Side-chain substitutions in an antibody Fv directed at a tail terminator

The target is a tail terminator protein, or possibly one domain of it, with this sequence: MFAYHAQVVRDWLDENMPVRVSTDVPKTRPAQLITIDSAPISSGYSGAKARVLARRRLIIYSWGANELDAYNLIEQTREWLLKLPGKGRGVHAVDIAGEPARRDDIESETRRFVMTVDVVMRSNP

The binder is an antibody Fv, which starts from these chains: VH: QVQLVQSGAEVKKPGASVKVSCKASGYTSTFDFMHWVRQAPGQGLEWMGYIYPAGGYTKYNEKFRGKATMTSDTSASTAYMELSSLRSDDTAVYYCARSDVTNPQFAYWGQGTTVTVSS VL: DIVMTQSPSTLSASVGDRVTITCKASQDIYGFIAWYQQKPGKAPKLLISDVTTLQSGVPSRFSGSGSGTEFTLTISSLQPDDFATYFCQQFYKQIYTFGQGTKLEIK

The predicted pose of the binder on its target:
């Protein structure tokens, strides 16, 4: 019925971003990386609308060797996601539910930004 | 207004090398990608590759791997392309072109650098 | 490797004519295409990106269309300034390929 939203977003970003895009954090992490994680969402559609539309939430991290690289990467990701609706990928709309914020990885001391994105998926017949 | 200014024409003998520069200037001198494009006399356009300074890497068209070397000096807003082991069929105009991660088309081009290889 | 095949290689036309130039990709390129104009001795100039998006300063007589593997550039009413060589370019997955070019000549 609905395409897997995390896969659709991963594939879109992989086609357009100059860095590795993954749904898991790899054991050997490259210096620049985008990771995508699914998150629960507290609201969606009801009634007949729920048969054709679904709201899904993603947590997206950018990873960089320094703060500016990680920041530029998450902002570039944000811009590419806003271009995703209407590209024949089953995405009706993209909402930036949480704007990019710095969230360094304490253990590795890797510079990291996080963004919360809602995607409105459109069902296939 | 963004401008890309390339180094001047070069005449070289077979076996030599040449290094062409491309300086970004004007309204904004920063770039995400700097591409190099070859045009042999009377021929079409060939993409050679790009440098991506923020990621610390280059991407080459397989045809030019080992032939071309792309570097940059970000503090000078300048990209370089070096051709090694020149042959007469390397005679062409070489363009630089800028793109960005969010605008991957080539909106800005240098004026071109003519490299002539003659014995 | 994606091959872009332009047709025709040469096109003769008169001022006021409607002309079309076609690019065919060897595989689906998902609309990752741009069109360029080049005049003798000059660098190429970007006309259209993302199939249909006109660049700033490009006259509205230029338009783009297509999907999948087949794309067109149309000039609705040819002007003297439009006699030039035109190139399509695909950029799917950050690998770039130009078509071989179409020379548009005055009849």
């Amino acid at each position: 019925m609905f395409a897997y939203h995390a896969q659709v977003v991963r594939d879109w970003l992989d086609e357009n971003m100059p860095v590795r895009v993954s749904t898991d954090v790899p054991k050997t992490r490259p210096a620049q990386l985008i990771t995508i994680d699914s998150a629960p969402i507290s609201s969606g559609y009801s009634g007949a609308k729920a048969r054709v539309l679904a709201r899904r939430r993603l947590i997206i991290y950018s990873w960089g060797a320094n703060e500016l690289d990680a920041y530029n990467l998450i902002e570039q990701t944000r811009e590419w996601l806003l271009k995703l609706p209407g590209k024949g990928r089953g995405v009706h709309a993209v909402d930036i539910a949480g704007e990019p914020a710095r969230r360094d990885d304490i253990e590795s001391e890797t510079r990291r930004f996080v963004m919360t994105v809602d995607v409105v998926m459109r069902s296939n017949p | 207004q963004v401008q890309l200014v390339q180094s001047g024409a070069e005449v070289k003998k077979p076996g030599a090398s040449v290094k062409v520069s491309c300086k970004a200037s004007g309204y904004t001198s920063t770039f995400d990608f700097m591409h190099w494009v070859r045009q042999a006399p009377g021929q079409g356009l060939e993409w050679m590759g790009y440098i991506y300074p923020a990621g610390g890497y280059t991407k080459y068209n397989e045809k030019f791997r080992g032939k071309a070397t792309m570097t940059s000096d970000t503090s000078a807003s300048t990209a370089y392309m070096e051709l090694s082991s020149l042959r007469s069929d390397d005679t062409a105009v070489y363009y630089c072109a800028r793109s960005d991660v969010t605008n991957p088309q080539f909106a800005y081009w240098g004026q071109g650098t003519t490299v002539t290889v003659s014995s | 490797d994606i091959v872009m095949t332009q047709s025709p290689s040469t096109l003769s036309a008169s001022v006021g004519d409607r002309v079309t130039i076609t690019c065919k990709a060897s595989q689906d390129i998902y609309g990752f295409i741009a069109w360029y104009q080049q005049k003798p001795g000059k660098a190429p100039k970007l006309l259209i990106s993302d199939v249909t998006t006109l660049q700033s300063g490009v006259p509205s007589r230029f338009s783009g269309s297509g999907s999948g593997t087949e794309f067109t550039l149309t000039i609705s009413s040819l002007q003297p300034d439009d006699f030039a060589t035109y190139f399509c370019q695909q950029f799917y997955k950050q690998i770039y390929t130009f078509g071989q070019g179409t020379k548009l000549e005055i009849k």

The site on the target combines a loop bearing M17 and P18 with helical surfaces that present W12, E15, N16, Q76, E79, W80 and K83. Binder residues are labelled VH or VL and numbered sequentially along each chain, while target residues carry no chain label. All structures and effects on binding described here are computed, and none is measured. Each mutant is compared with the parent sequence, meaning the best design up to that point.

1. The first mutant combines VH F33V, VH V101F and VL Y92N. In the parent sequence, VH F33 rests on P18 and VL Y92 on E15, while VH V101, in CDR-H3, lies against M17, P18 and Q76 and hydrogen-bonds to W80 through its backbone. Predicted affinity decreases, and the substitutions are dropped. The mutant cannot be placed reliably on the target, and no single change can be blamed.

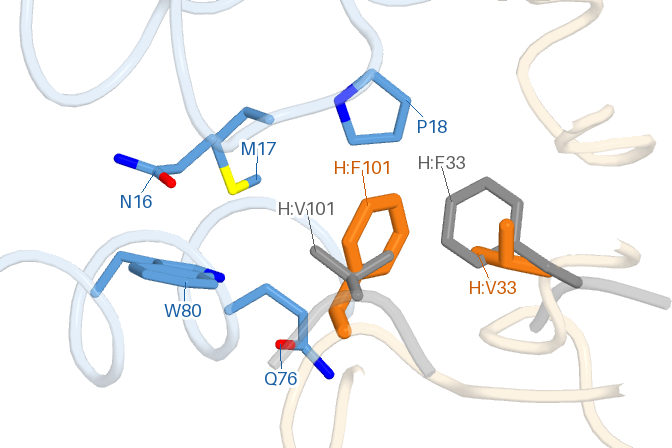
VH V101F and VH F33V are shown with old side chains in gray, new ones in orange, and target residues including M17, P18, Q76 and W80 in blue. These views use one predicted model apiece and draw its polar contacts as dashes; some don't hold up in repeat predictions, and the text doesn't count them.

2. VH V101L lengthens the side chain that meets M17, P18 and Q76 and moves its branch point outward. This substitution is expected to reduce affinity greatly. No dependable binding geometry emerges, but since leucine is also nonpolar, hydrophobicity alone seems insufficient at this position.

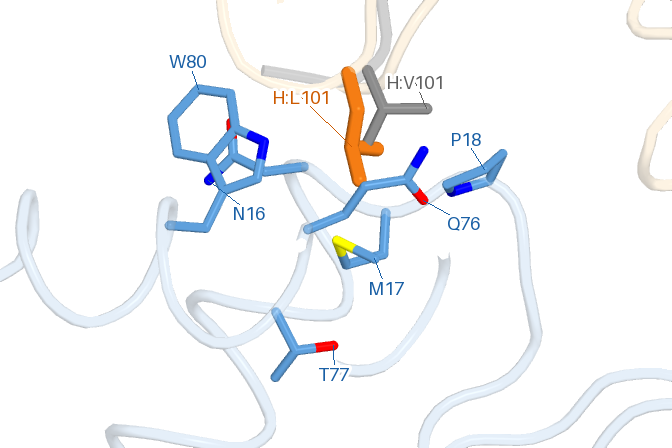
VH V101L is overlaid on the parent's pose beside target M17, P18, Q76 and W80.

3. VH G55N, VL F32Y and VL K93H are introduced together. VH G55 only grazes Q32, VL F32 lies against W12 and N16, and VL K93 contacts E15. The mutant is a poorer predicted binder. Its placement is uncertain, and the effects of the added amide, hydroxyl and imidazole cannot be separated.

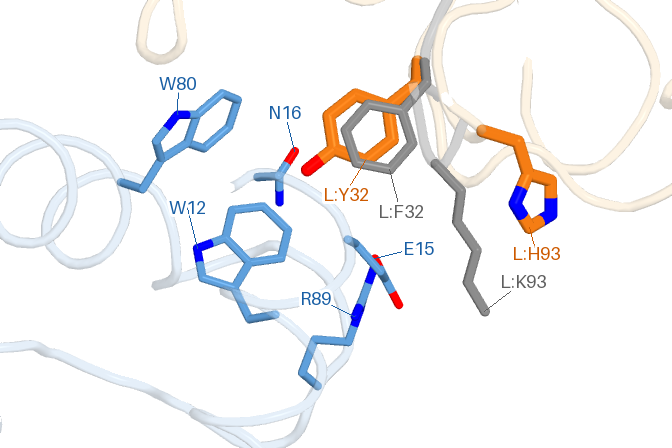
VL F32Y and VL K93H are superimposed on the parent's pose near target W12, E15, N16 and R89.

4. VH Y52L exchanges a CDR-H2 aromatic ring, which sits against P18, for a branched aliphatic group. The calculation strongly disfavors it and leaves the leucine's contacts unresolved. Aromatic faces pair well with proline rings, so the loss of a flat surface against P18 is a plausible cause.

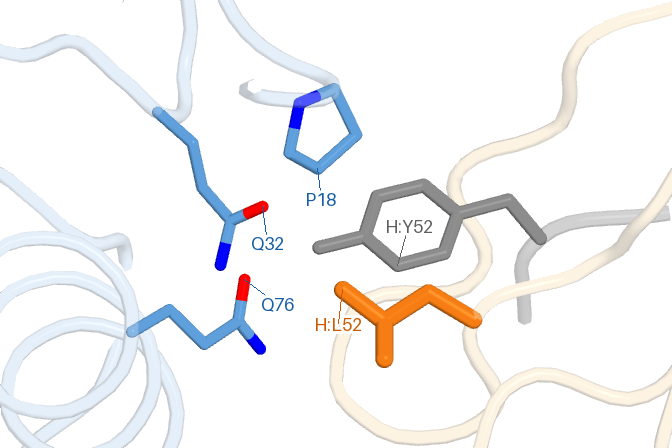
VH Y52L appears with target P18, Q32 and Q76.

5. This mutant carries VH Y57A, VH V101D and VL K93G. VH Y57 hydrogen-bonds to the backbone of P18, VH V101 touches M17, P18 and Q76, and VL K93 lies along E15. Predicted affinity decreases sharply, and no reliable complex is obtained. Placing a carboxylate beside methionine and proline may be costly, although either truncation could also contribute.

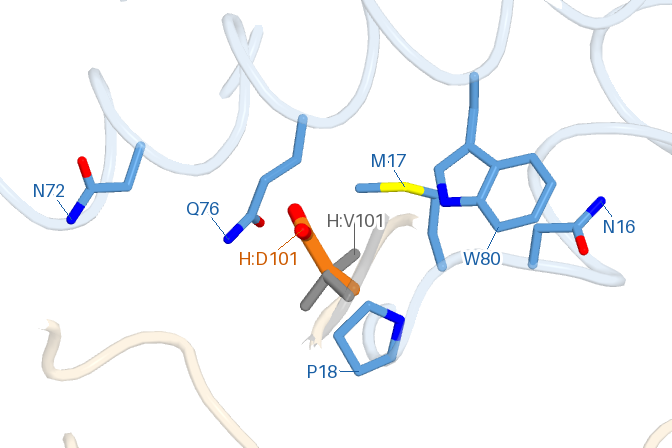
VH V101D is laid onto the parent's pose among target M17, P18, Q76 and W80.

6. VH V101S puts a small polar side chain where valine meets M17, P18 and Q76. The result is a much poorer predicted binder, with no trustworthy orientation on the target. Serine probably lacks the nonpolar shape with which valine covers this patch.

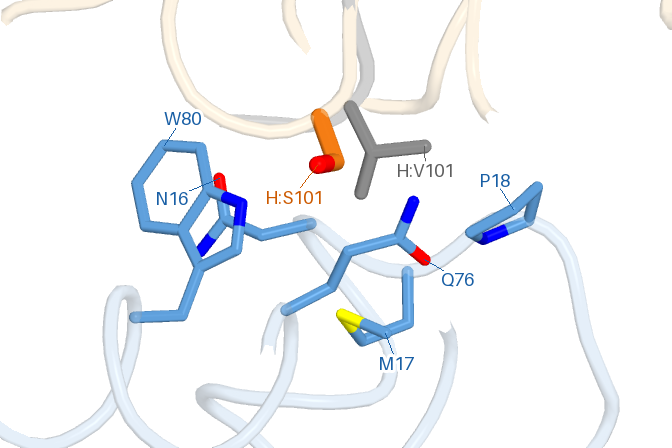
VH V101S is drawn on the parent's pose with target M17, P18, Q76 and W80.

7. VH P104Y replaces the CDR-H3 proline that rests on W80. A large reduction in affinity is expected. The tyrosine's contacts cannot be assigned, but proline both restrains the backbone and offers a compact ring to the indole of W80, and either property may matter.

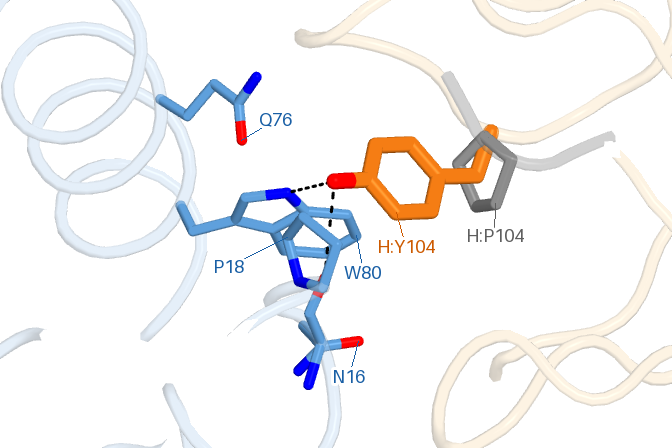
VH P104Y is shown near target N16, P18, Q76 and W80.

8. VH V101R brings a long, positively charged side chain to the position facing M17, P18 and Q76. It is disfavored by the calculation, and its binding mode is unsettled. Arginine presumably fits poorly where a short, branched hydrocarbon sits in the parent sequence.

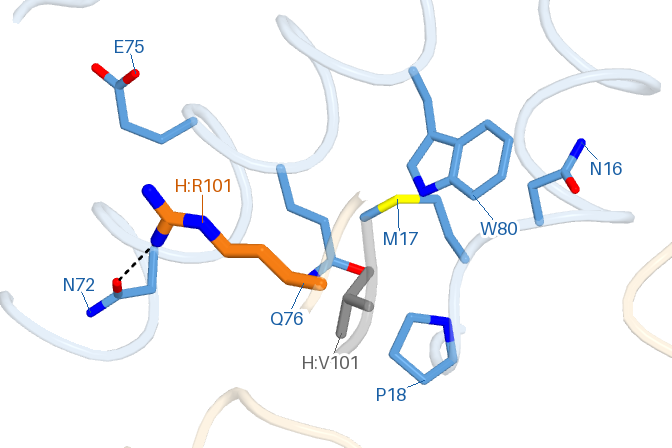
VH V101R is displayed with target M17, P18, E75, Q76 and W80.

9. VH Y52W, VH Y57F and VL F32R alter aromatic residues in both chains. VH Y52 leans on P18, VH Y57 hydrogen-bonds to that residue's backbone, and VL F32 touches W12 and N16. Predicted affinity decreases, with no well-defined complex. Phenylalanine lacks tyrosine's hydrogen-bonding hydroxyl, but the enlarged ring or the new charge could equally be responsible.

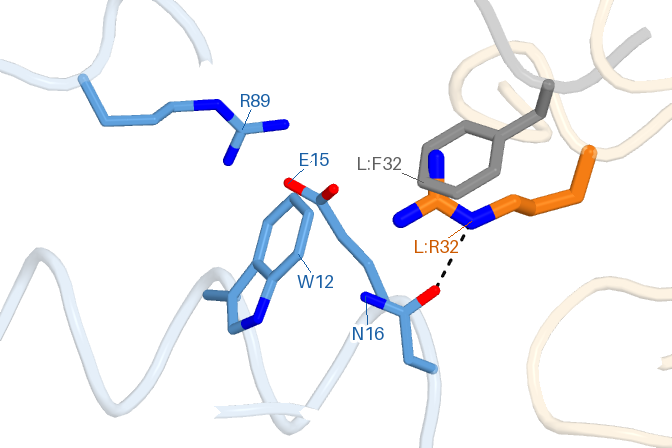
VL F32R is seen beside target W12, E15, N16 and R89.

10. VL F32W enlarges the CDR-L1 ring that contacts W12 and N16. The mutant is strongly disfavored by the calculation. Its contacts are uncertain, but the outcome suggests that this position depends on the size and shape of phenylalanine more than on aromatic character in general.

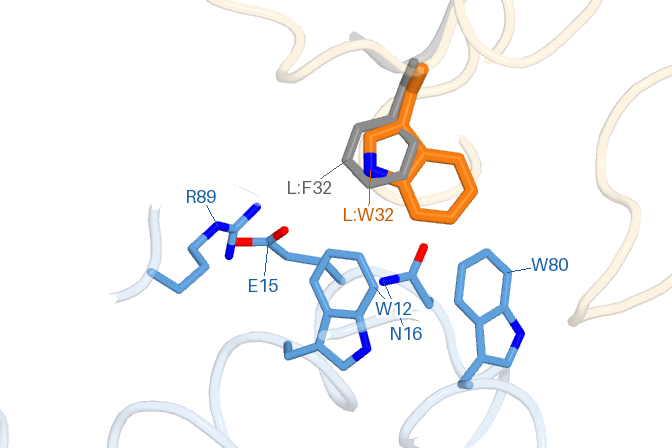
VL F32W is overlaid on the parent's pose next to target W12, E15, N16 and W80.

11. VH V101I adds one carbon to the side chain lying against M17, P18 and Q76 while keeping its β-branch. It is expected to reduce affinity, so the starting design remains the parent sequence. No secure placement is found. Isoleucine fares less badly than leucine, yet a penalty for so small a change implies a close fit around valine.

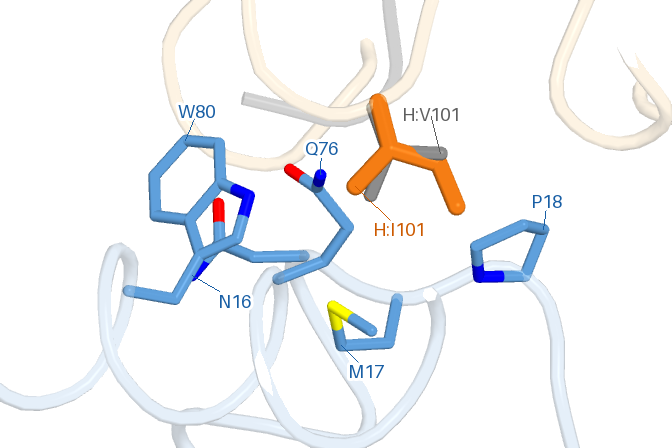
VH V101I is pictured among target M17, P18, Q76 and W80.

12. VH T102V swaps a hydroxyl for a methyl group in CDR-H3. The threonine lies against Q76 and E79, hydrogen-bonds to E79, and bonds to K83 through its backbone. Predicted affinity increases, and this mutant becomes the parent sequence. Valine keeps the packing and the backbone bond while giving up the hydrogen bond to E79. That bond may barely repay the cost of stripping water from the hydroxyl, whereas a similarly shaped nonpolar group suits the methylene portions of Q76 and E79.

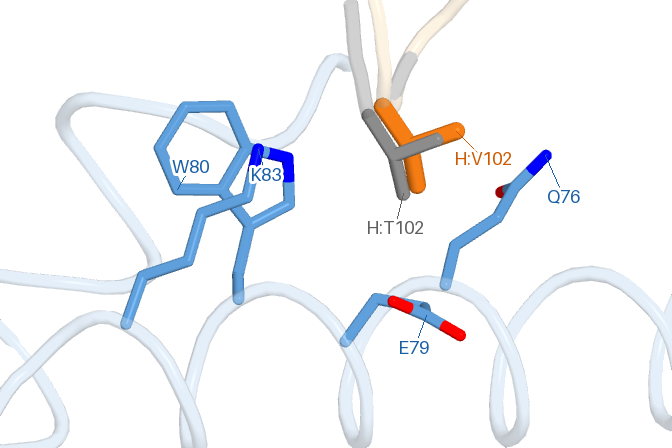
VH T102V is shown against target Q76, E79, W80 and K83.

13. VH F33V, VH G55T and VL I33L are made together. VH F33 rests on P18, VH G55 scarcely reaches Q32, and VL I33 has no persistent target contact. The mutant is a much better predicted binder, and all three substitutions are carried forward. VH T55 now packs against Q32, while neither VH V33 nor VL L33 steadily touches the target. The Fv also shifts, bringing VH F31 onto N72 and Q76 and letting VH K59 hydrogen-bond to the backbone of E15. In exchange, VH Y57 loses its hydrogen bond to P18, and VL Y92 leaves E15. The new packing and the altered seating may both help, but the credit belongs to the combination.

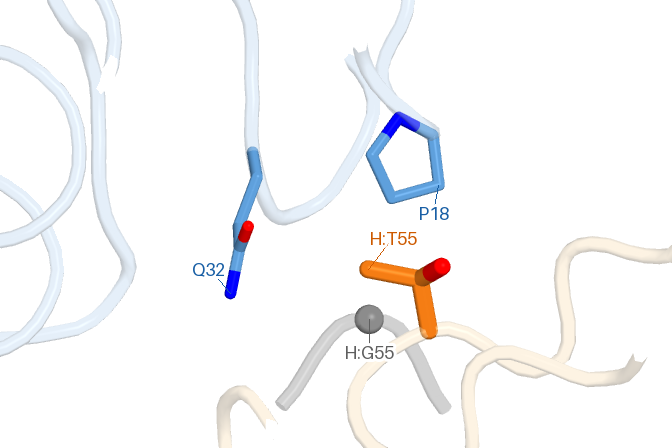
VH G55T appears alongside target P18 and Q32.

14. VH Y57H places a smaller, more polar ring at a CDR-H2 position where tyrosine now packs against P18. Predicted affinity is essentially unchanged, and the parent sequence is retained. Histidine also lies against P18, which suggests that either ring can supply this contact.

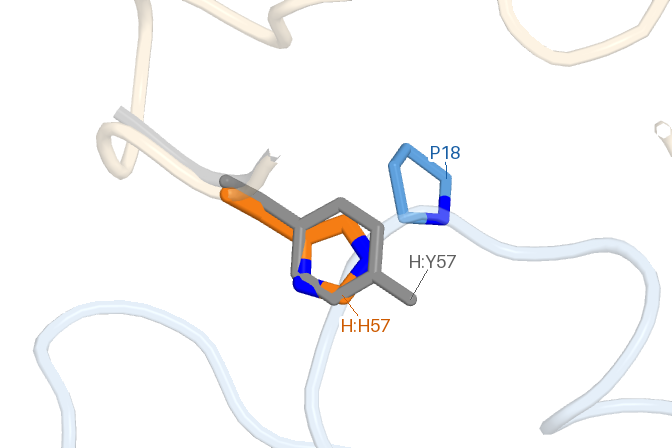
VH Y57H is drawn with target P18.

15. VH Y57H is now paired with VH D100G. The tyrosine touches P18, whereas the CDR-H3 aspartate makes no lasting contact with the target. The calculation favors this mutant, which becomes the parent sequence. VH H57 keeps the P18 contact, and VH G100 gains no steady partner. Because the histidine alone is neutral, the gain probably comes from VH D100G, at least in this pairing. The contacts do not explain it, though removing a charge or freeing the loop backbone might.

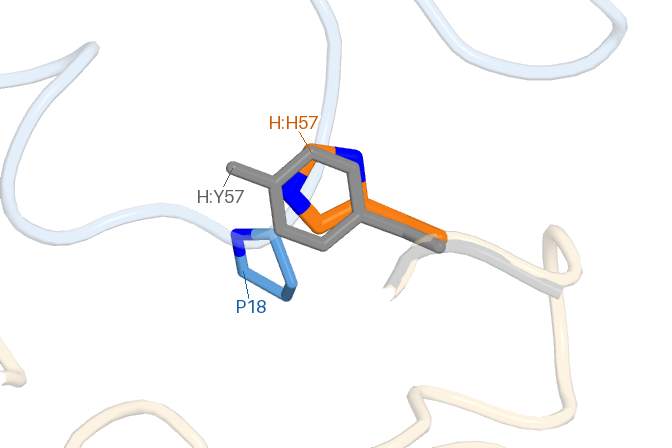
The VH Y57H substitution of this mutant is shown beside target P18.

16. VH T55I, VH H57W and VL Q94Y each introduce a larger side chain. In the current parent sequence, VH T55 hydrogen-bonds to the backbone of P18 and touches Q32, VH H57 rests on P18, and VL Q94 contacts N16. Predicted affinity decreases steeply, and the mutant, which cannot be positioned with confidence, is set aside. Loss of the threonine hydroxyl and crowding near N16 and P18 are both possible causes.

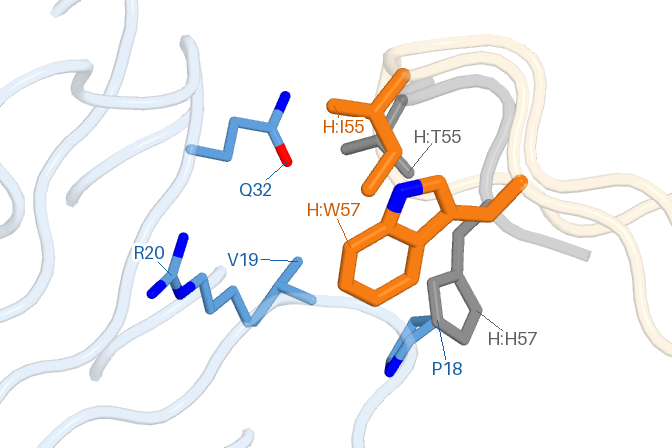
VH H57W and VH T55I are displayed with target P18, V19, R20 and Q32.

17. VL Y30N and VL Y92H replace tyrosines in CDR-L1 and CDR-L3. VL Y30 lies over K87 and G88, and VL Y92 hydrogen-bonds to R89. The pair is expected to reduce affinity substantially and is not kept. VL N30 only brushes K87, and VL H92 hardly reaches R89. Elsewhere, VL Q94 gains packing against E15 and a hydrogen bond to its backbone, while VH K59 loses its bond there. The shorter side chains probably loosen the hold on the K87 to R89 loop, although their separate shares are unknown.

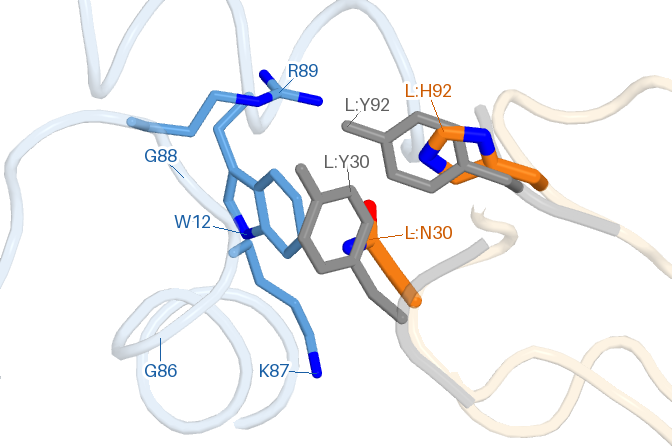
VL Y30N and VL Y92H are seen with target W12, G86, K87, G88 and R89.

The best design overall is mutant 15, a much better predicted binder than the starting design, with a confidently modelled interface. It carries VH F33V, VH G55T, VH Y57H, VH D100G, VH T102V and VL I33L.

Its sequence is: VH: QVQLVQSGAEVKKPGASVKVSCKASGYTSTFDVMHWVRQAPGQGLEWMGYIYPATGHTKYNEKFRGKATMTSDTSASTAYMELSSLRSDDTAVYYCARSGVVNPQFAYWGQGTTVTVSS VL: DIVMTQSPSTLSASVGDRVTITCKASQDIYGFLAWYQQKPGKAPKLLISDVTTLQSGVPSRFSGSGSGTEFTLTISSLQPDDFATYFCQQFYKQIYTFGQGTKLEIK

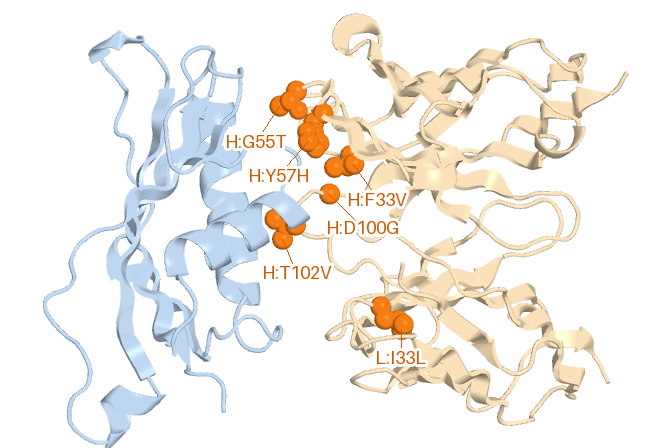
The whole final complex is shown with the target in pale blue, the binder in pale orange, and side chains that differ from the start as orange spheres.

Against this target, the predictions favor compact, nonpolar side chains in CDR-H3. Valine is preferred at VH 101, against M17, P18 and Q76, and at VH 102, against Q76 and E79, with their backbones hydrogen-bonding to W80 and K83 respectively. Proline is preferred to tyrosine at VH 104, on W80, and glycine appears preferable to aspartate at VH 100. Around P18, the modelled interface relies on rings: VH Y50, VH Y52, and either histidine or tyrosine at VH 57. Threonine at VH 55, favored together with VH V33 and VL L33, reaches Q32 and the P18 backbone.

In VL, the predictions favor keeping phenylalanine at position 32, where it finally meets W12, W80 and K87, and the pair of tyrosines at 30 and 92, which reach the K87 to R89 loop. The interface is completed by VH F31 on L68, D69 and N72, VH K59 and VL K93 at E15, and VL Q94 on N16. None of these last four is varied alone, and VL K93 sits near the like charge of R89. The calculations argue most clearly against larger or polar side chains at VH 101, leucine at VH 52, tyrosine at VH 104, tryptophan at VL 32, and shortening both VL tyrosines at once.